User: The target is a shikimate kinase from Bacteroidota: MTTNIFMIGMPSSGKSTLGRQLAKELNYEFIDLDKKIELAEGRKISEIFNLEGEEYFRKIETEHLKRIEPNSRLVIATGGGTPCNGNNMDFIKENGISVFLDVKPKKLEERMRNSKKNNRPLYNLESELLVDTLTKTYEDRIETYKRADIVIEGDTDANTILWILDAHFSKAVKDVI
The starting design is this 63-residue minibinder: ERERERERARLRAKGIAFARKVAREAGTPVLYVLFPTDDGKMYIGIFPFNSDTWTVWNVNELQ

A model of the two together, with the target as the first chain:
Amino acid sequence: MTTNIFMIGMPSSGKSTLGRQLAKELNYEFIDLDKKIELAEGRKISEIFNLEGEEYFRKIETEHLKRIEPNSRLVIATGGGTPCNGNNMDFIKENGISVFLDVKPKKLEERMRNSKKNNRPLYNLESELLVDTLTKTYEDRIETYKRADIVIEGDTDANTILWILDAHFSKAVKDVI
Amino acid sequence: ERERERERARLRAKGIAFARKVAREAGTPVLYVLFPTDDGKMYIGIFPFNSDTWTVWNVNELQ
Repeated sequence: MTTNIFMIGMPSSGKSTLGRQLAKELNYEFIDLDKKIELAEGRKISEIFNLEGEEYFRKIETEHLKRIEPNSRLVIATGGGTPCNGNNMDFIKENGISVFLDVKPKKLEERMRNSKKNNRPLYNLESELLVDTLTKTYEDRIETYKRADIVIEGDTDANTILWILDAHFSKAVKDVI
Repeated sequence: ERERERERARLRAKGIAFARKVAREAGTPVLYVLFPTDDGKMYIGIFPFNSDTWTVWNVNELQ
């Protein structure tokens, strides 16, 4: 198998962590698209947004995405907005198997808040605004994300994703209801 | 061993019942496949006839 695998979903859905583990199990290379962009630009994504704007970032994001060659034994974790710009989701579906990690906004907020508790104080009002922001973003993106070849609801692990991929490629006999 | 087999059967039945619910709500037949894991969990992948997408749930976490 040489088919590329794209991990898509909201921030903190586990795309990079699970994608890296999946790549190791498949003996594939792992690419974090956001980090690849930062390395090439010599700047953090936040700096690119602040100095050049979102339109510029989405342009270079698309350019880096579309340089990925098909059938290259890659697991690619995209940025949360990558599939939603232009025809990027069409490219992803044509360039490999897409896996959407469908983690709901409340769960995403819990993951983000737990990370912040390790490093700085929790602000309750900011937590409430965070959930609302995540919910609006999720609602704006869900129709694009659901175009993925595989949607995984809730928590998962790399071994489960491997089994799903194996069933997908083997054309396993499925029951009908 | 016998207890483990009974729990697996219970999870399969729960997964199949959920697939029937999905088919009713979507208004279309669905394909499904069940995936038991070594840690005693059960996953179900469901693929409605009107879709190009597999959706996968942890059966242990279904209502």
Where do they meet?

Reply: The binder's first strand pairs with the target's tail at Asp175 and Ile177, and its third strand with the target's Asp149 to Glu153. Binder side chains also meet the target helix bearing Thr160, Trp163 and Ile164. All structures and binding effects here are computational inferences, not observations.

User: Binder Trp54 lies against target Lys174, its backbone hydrogen-bonded to Asp149 and Val151. True or false: p.Trp54Asn strengthens binding.

Reply: False; predicted binding gets far weaker, and no reliable pose emerges. Small, polar asparagine probably cannot supply the nonpolar bulk that seats this strand. The starting design remains the current lead.

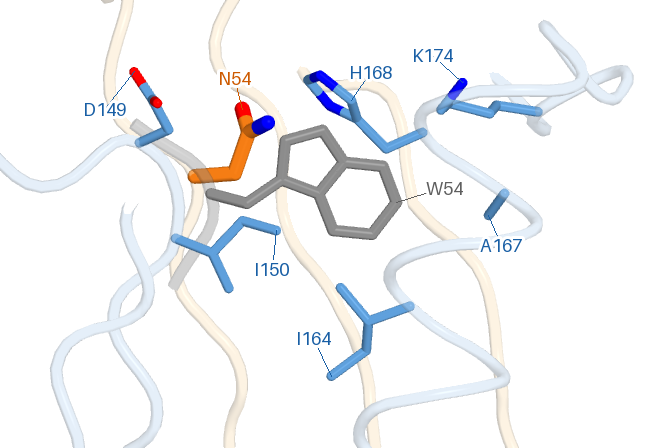
The p.Trp54Asn site near target Asp149, Ile164 and Lys174, with the old side chain gray, the new one orange and target residues blue. In every panel, a dashed line is a polar contact in that particular model; the discussion ignores those that don't recur across predictions.

User: Asn58, on the binder's third strand, has no lasting target contact. Should I expect p.Asn58Met to leave binding intact, or change it?

Reply: Change it, much for the better, in the prediction. Methionine only grazes target Asp155, while binder Trp54 gains contact with Ile164. Methionine suits strands better than asparagine and may steady this one, though the contacts hardly explain so large a gain. This becomes the current lead.

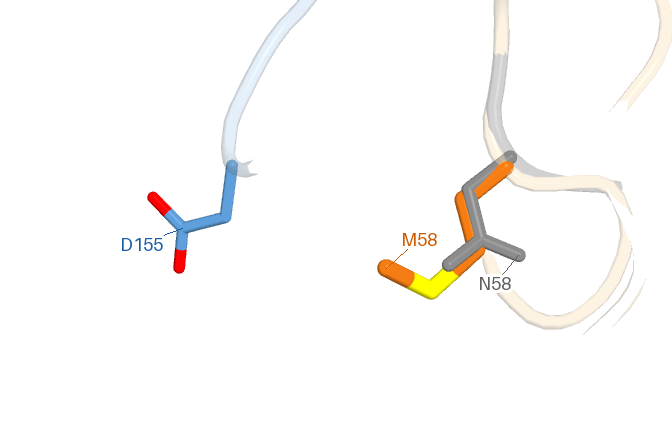
The p.Asn58Met mutation beside target Asp155.

User: Val30, on the binder's first strand, makes a backbone hydrogen bond with target Ile177. Explain what p.Val30Ile does to binding.

Reply: It leaves predicted binding about unchanged. The bond persists, as expected of a main-chain interaction and two similarly branched residues. Val30 stays.

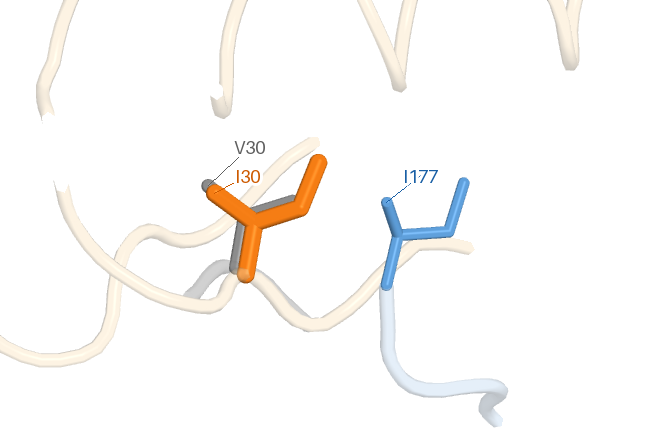
The p.Val30Ile mutation with target Ile177.

User: Trp57, on the binder's third strand, rests on target Glu153. Evaluate p.Trp57Tyr: better binder, worse binder, or equivalent?

Reply: Worse binder, as modelled. Tyrosine still meets Glu153, and binder Val33 and Thr53 even gain contacts with target Lys174 and Asp149. The smaller ring may cover the glutamate's carbon chain less well. Trp57 stays.

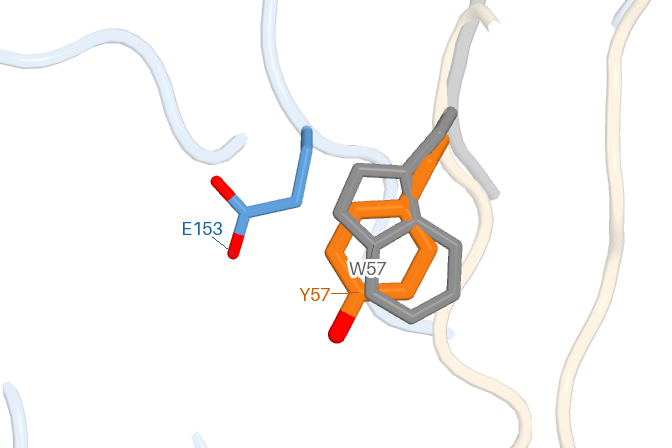
The p.Trp57Tyr mutation with target Glu153.

User: Arg20, in the binder's helix, touches target Ile177. Is the interaction likely to be reinforced by p.Arg20Glu?

Reply: Yes, it is predicted to be reinforced. Glutamate touches the same isoleucine and finds no charged partner, so the contacts leave the gain unexplained. The current lead now carries Met58 and Glu20.

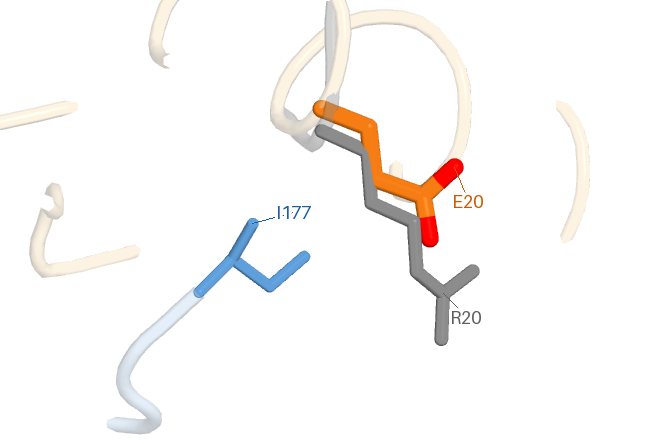
The p.Arg20Glu mutation beside target Ile177.

User: Ala23, in the same helix, just brushes target Ile177. True or false: p.Ala23Arg strengthens binding.

Reply: False; computed binding gets weaker. Arginine makes fuller contact with Ile177, but a long, charged side chain may crowd the target's tail. Ala23 stays.

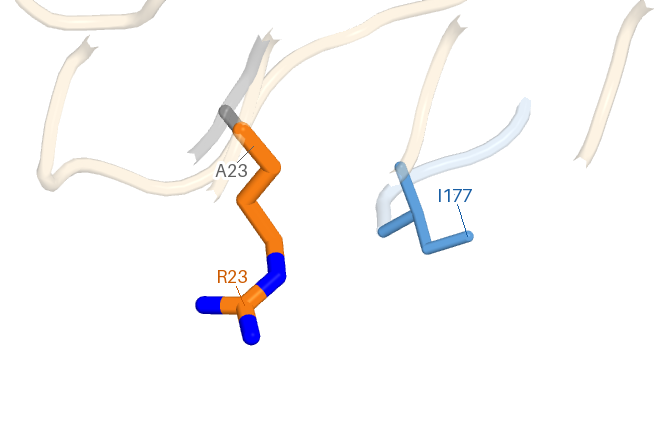
The p.Ala23Arg mutation beside target Ile177.

User: Phe35, on the binder's first strand, lies against target Thr160 and Trp163. Should I expect p.Phe35Arg to leave binding intact, or change it?

Reply: Expect a change for the better. Arginine keeps the Trp163 contact, reaches Asn159 and hydrogen-bonds to Thr160. A large side chain with a polar tip plausibly suits this partly polar end of the target helix. Arg35 joins the current lead.

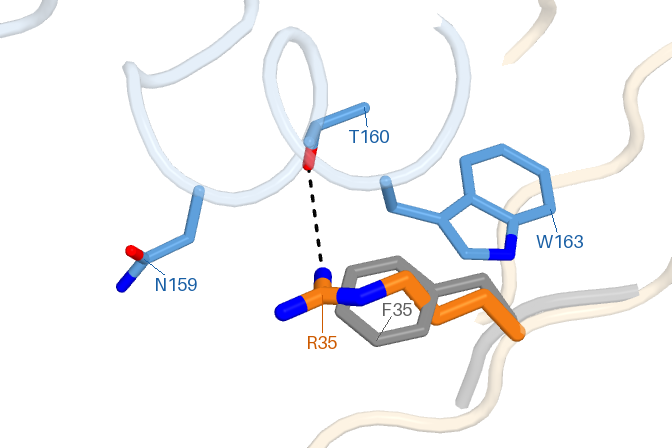
The p.Phe35Arg mutation with target Asn159, Thr160 and Trp163.

User: Val33, on that strand, contacts target Trp163 and Lys174. Explain what p.Val33Phe does to binding.

Reply: It sharply impairs predicted binding. The ring meets Trp163 and Ala167 but gives up Lys174. Binder Arg35, Tyr43 and Thr53 also lose their respective contacts with target Asn159, Trp163 and Asp149, suggesting that the bulk wedges the surfaces apart. Val33 stays.

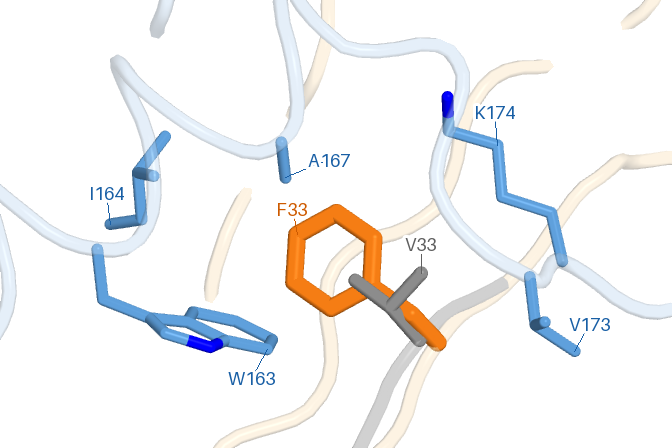
The p.Val33Phe mutation among target Trp163, Ala167 and Lys174.

User: Binder Glu20 sits against target Ile177. Evaluate p.Glu20Leu: better, worse, or equivalent?

Reply: Equivalent, by prediction. Leucine keeps the contact, yet making it more hydrophobic brings no evident advantage, perhaps because glutamate's carbon chain already suffices. Glu20 stays.

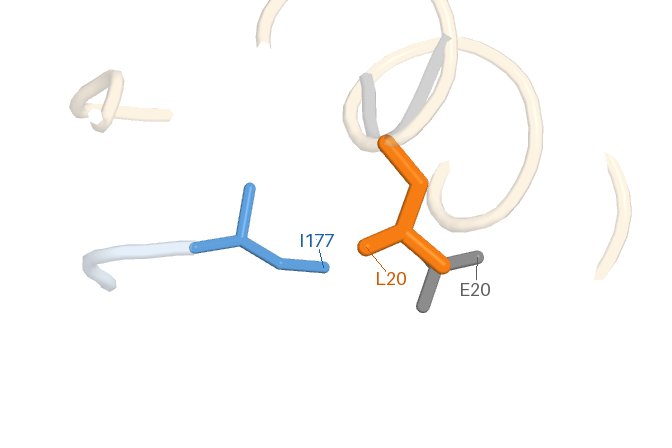
The p.Glu20Leu mutation beside target Ile177.

User: Leu31, on the binder's first strand, skims target Asp175 and Val176. Is the interaction likely to be reinforced by p.Leu31Met?

Reply: No, it is likely left as is, according to the model. Methionine settles against target Lys174, apparently trading one modest contact for another. Leu31 stays.

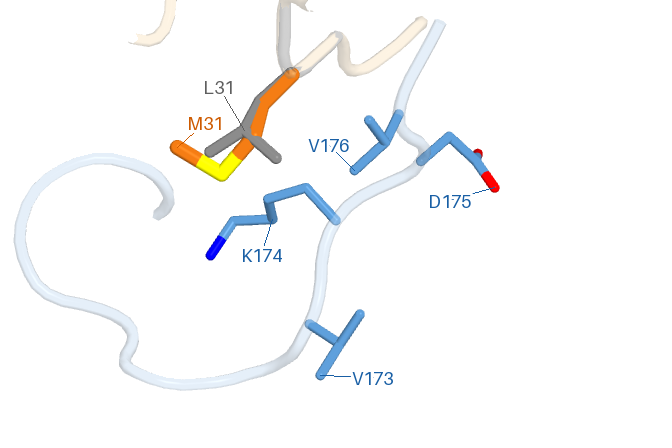
The p.Leu31Met mutation near target Lys174, Asp175 and Val176.

User: Take binder Glu20 again, with its contact to target Ile177. True or false: p.Glu20Phe strengthens binding.

Reply: False; predicted binding gets far weaker. With no trustworthy pose, there are no new contacts to interpret. Since arginine, glutamate and leucine all fit, the rigid, broad ring is a likelier problem than hydrophobicity. Glu20 stays.

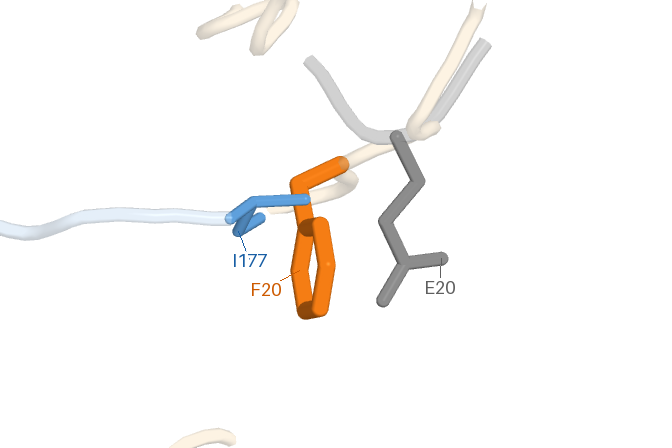
The p.Glu20Phe variant laid onto the earlier design's pose, beside target Ile177.

User: Ile16, in the binder's helix, makes glancing contact with target Ile177. Should I expect p.Ile16Leu to leave binding intact, or change it?

Reply: Expect it to stay intact. Leucine sits more fully on Ile177, binder Ala19 joins it, and binder Tyr32 reaches target Val176. These additions around the tail seem to contribute little, so Ile16 stays.

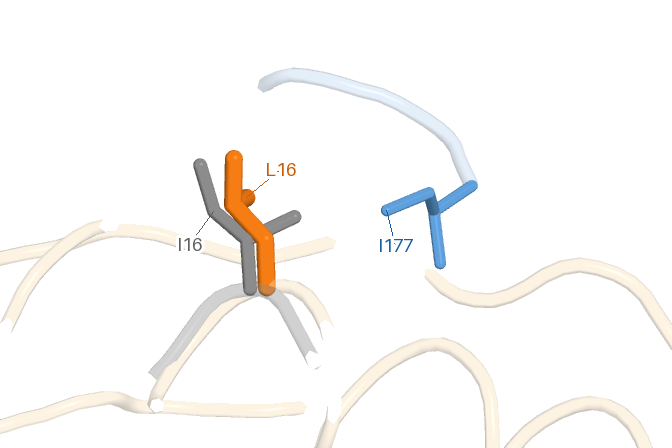
The p.Ile16Leu mutation beside target Ile177.

User: Tyr43, on the binder's second strand, leans on target Thr160 and Trp163. Explain what p.Tyr43Phe does to binding.

Reply: It leaves modelled binding essentially unchanged. Phenylalanine keeps both contacts, suggesting that the hydroxyl is dispensable. The current lead keeps Tyr43.

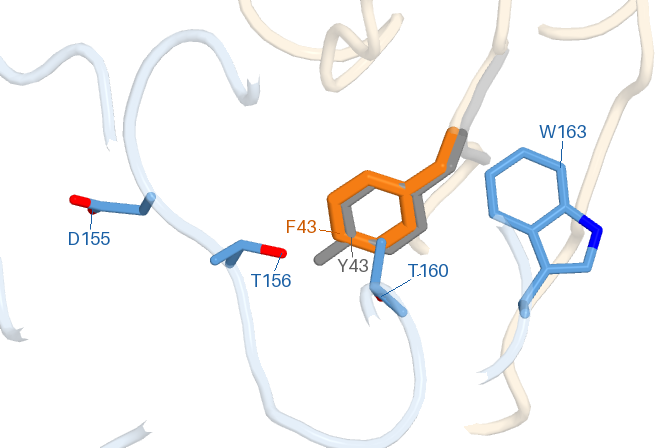
The p.Tyr43Phe mutation with target Thr160 and Trp163.

User: Val56, on the binder's third strand, has backbone bonds to target Val151 and Glu153 and nestles against Ile152, Trp163 and Ile164. Evaluate p.Val56Tyr: better, worse, or equivalent?

Reply: A far worse binder, by prediction. The backbone bonds and Ile164 contact survive, but tyrosine exchanges Ile152 and Trp163 for Ile150. Binder Thr53 gains a hydrogen bond to the backbone of target Lys146, while binder Val33 loses Trp163 and Lys174, and Arg35 loses Asn159. The ring probably overfills a valine-sized hollow and shifts the binder. Val56 stays.

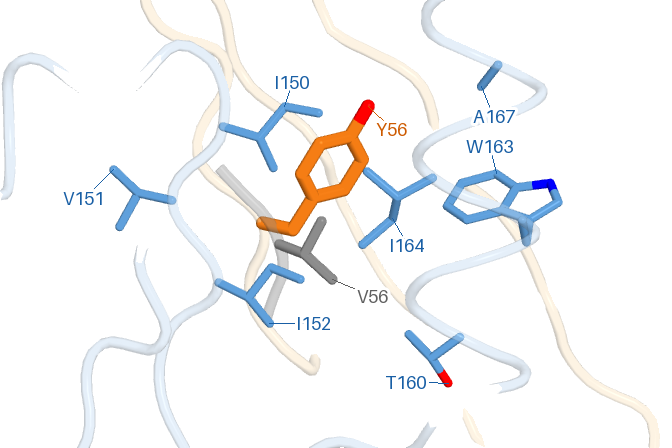
The p.Val56Tyr mutation among target Ile150, Ile152, Trp163 and Ile164.

User: Binder Tyr43 still contacts target Thr160 and Trp163. Is the interaction likely to be reinforced by p.Tyr43Asn?

Reply: No, the prediction leaves it much as it is. Asparagine hydrogen-bonds to Thr160 and still touches Trp163. Even the ring appears optional, perhaps because a polar contact can substitute. Tyr43 stays.

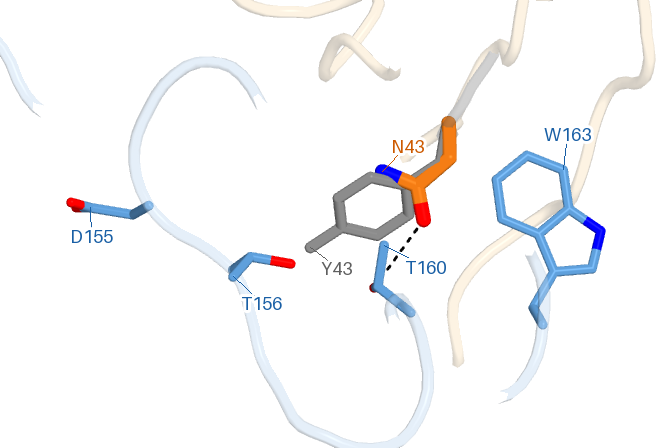
The p.Tyr43Asn mutation with target Thr160 and Trp163.

User: Binder Arg35 touches target Asn159 and Trp163 and hydrogen-bonds to Thr160. True or false: p.Arg35Tyr strengthens binding.

Reply: False; computed binding is essentially unchanged. Tyrosine rests on Thr160 and Trp163 without the hydrogen bond or the Asn159 contact, and binder Thr53 loses target Asp149. Neither the charge nor that bond seems essential, though tyrosine shares arginine's size and polar tip. Arg35 stays.

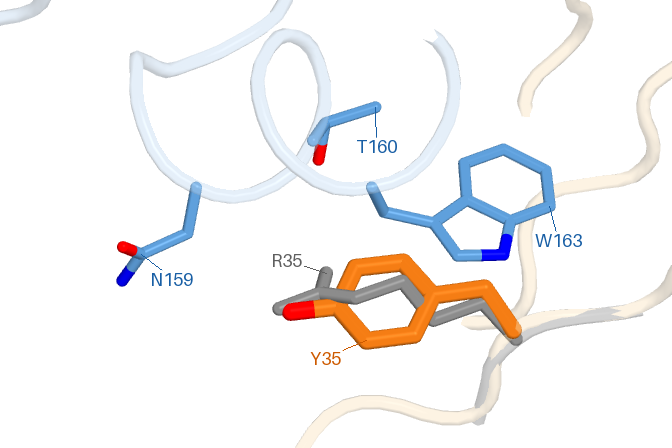
The p.Arg35Tyr mutation with target Asn159, Thr160 and Trp163.

User: Binder Glu20 remains against target Ile177. Should I expect p.Glu20Arg to leave binding intact, or change it?

Reply: Leave it intact, in the prediction. Arginine restores its original contact with Ile177. Glutamate's earlier advantage does not recur now that Arg35 is present, so it may depend on context or be less firm than it looked. Glu20 stays.

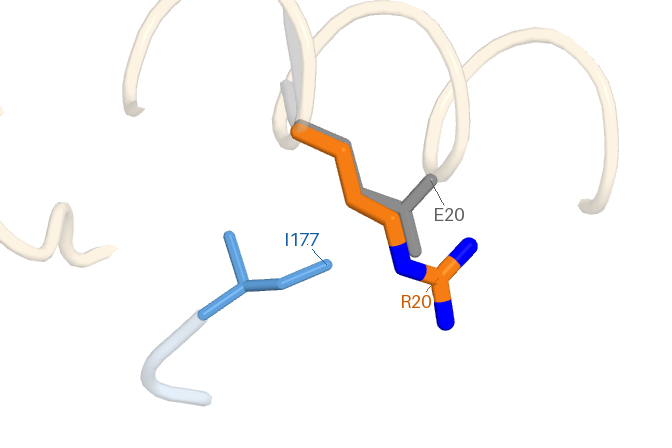
The p.Glu20Arg mutation beside target Ile177.

User: Which design comes out best overall?

Reply: The one carrying p.Arg20Glu/p.Phe35Arg/p.Asn58Met, which has a confidently modelled interface and is predicted to bind far better than the start: ERERERERARLRAKGIAFAEKVAREAGTPVLYVLRPTDDGKMYIGIFPFNSDTWTVWMVNELQ

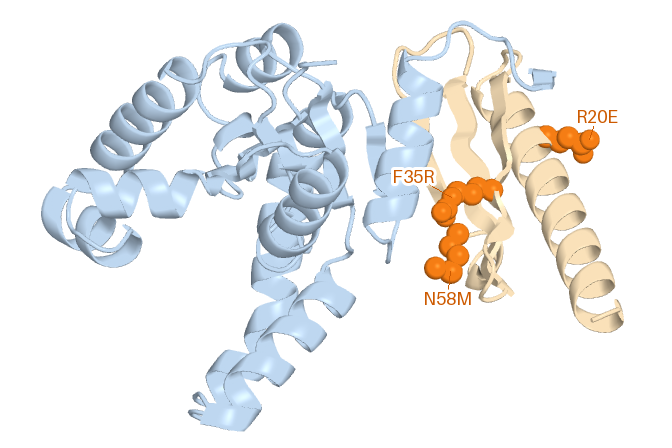
The whole final complex, with the target pale blue, the binder pale orange and side chains that differ from the start as orange spheres.

User: What does this target want from a binder?

Reply: The predictions favor two stretches of backbone pairing: binder Val30 and Tyr32 with target Ile177 and Asp175, and binder Trp54 and Val56 with target Asp149, Val151 and Glu153. Compact hydrophobic side chains at binder positions 33 and 56 fit against target Trp163. Tryptophan is favored at 54, where it now covers target Ile164, Ala167 and His168, and at 57, over Glu153. Methionine at 58 brings the largest predicted gain despite making little direct contact.

Near target Thr160, the predictions favor a large, polar-tipped residue at binder position 35, either arginine or tyrosine, while 43 accepts tyrosine, phenylalanine or asparagine. Position 20 accepts glutamate, arginine or leucine, and conservative swaps at 16, 30 and 31 change little.

They argue against bulky rings at 20, 33 and 56, arginine at 23, and shrinking Trp54 to asparagine or Trp57 to tyrosine. Added contacts around the target's tail do not by themselves improve predicted binding.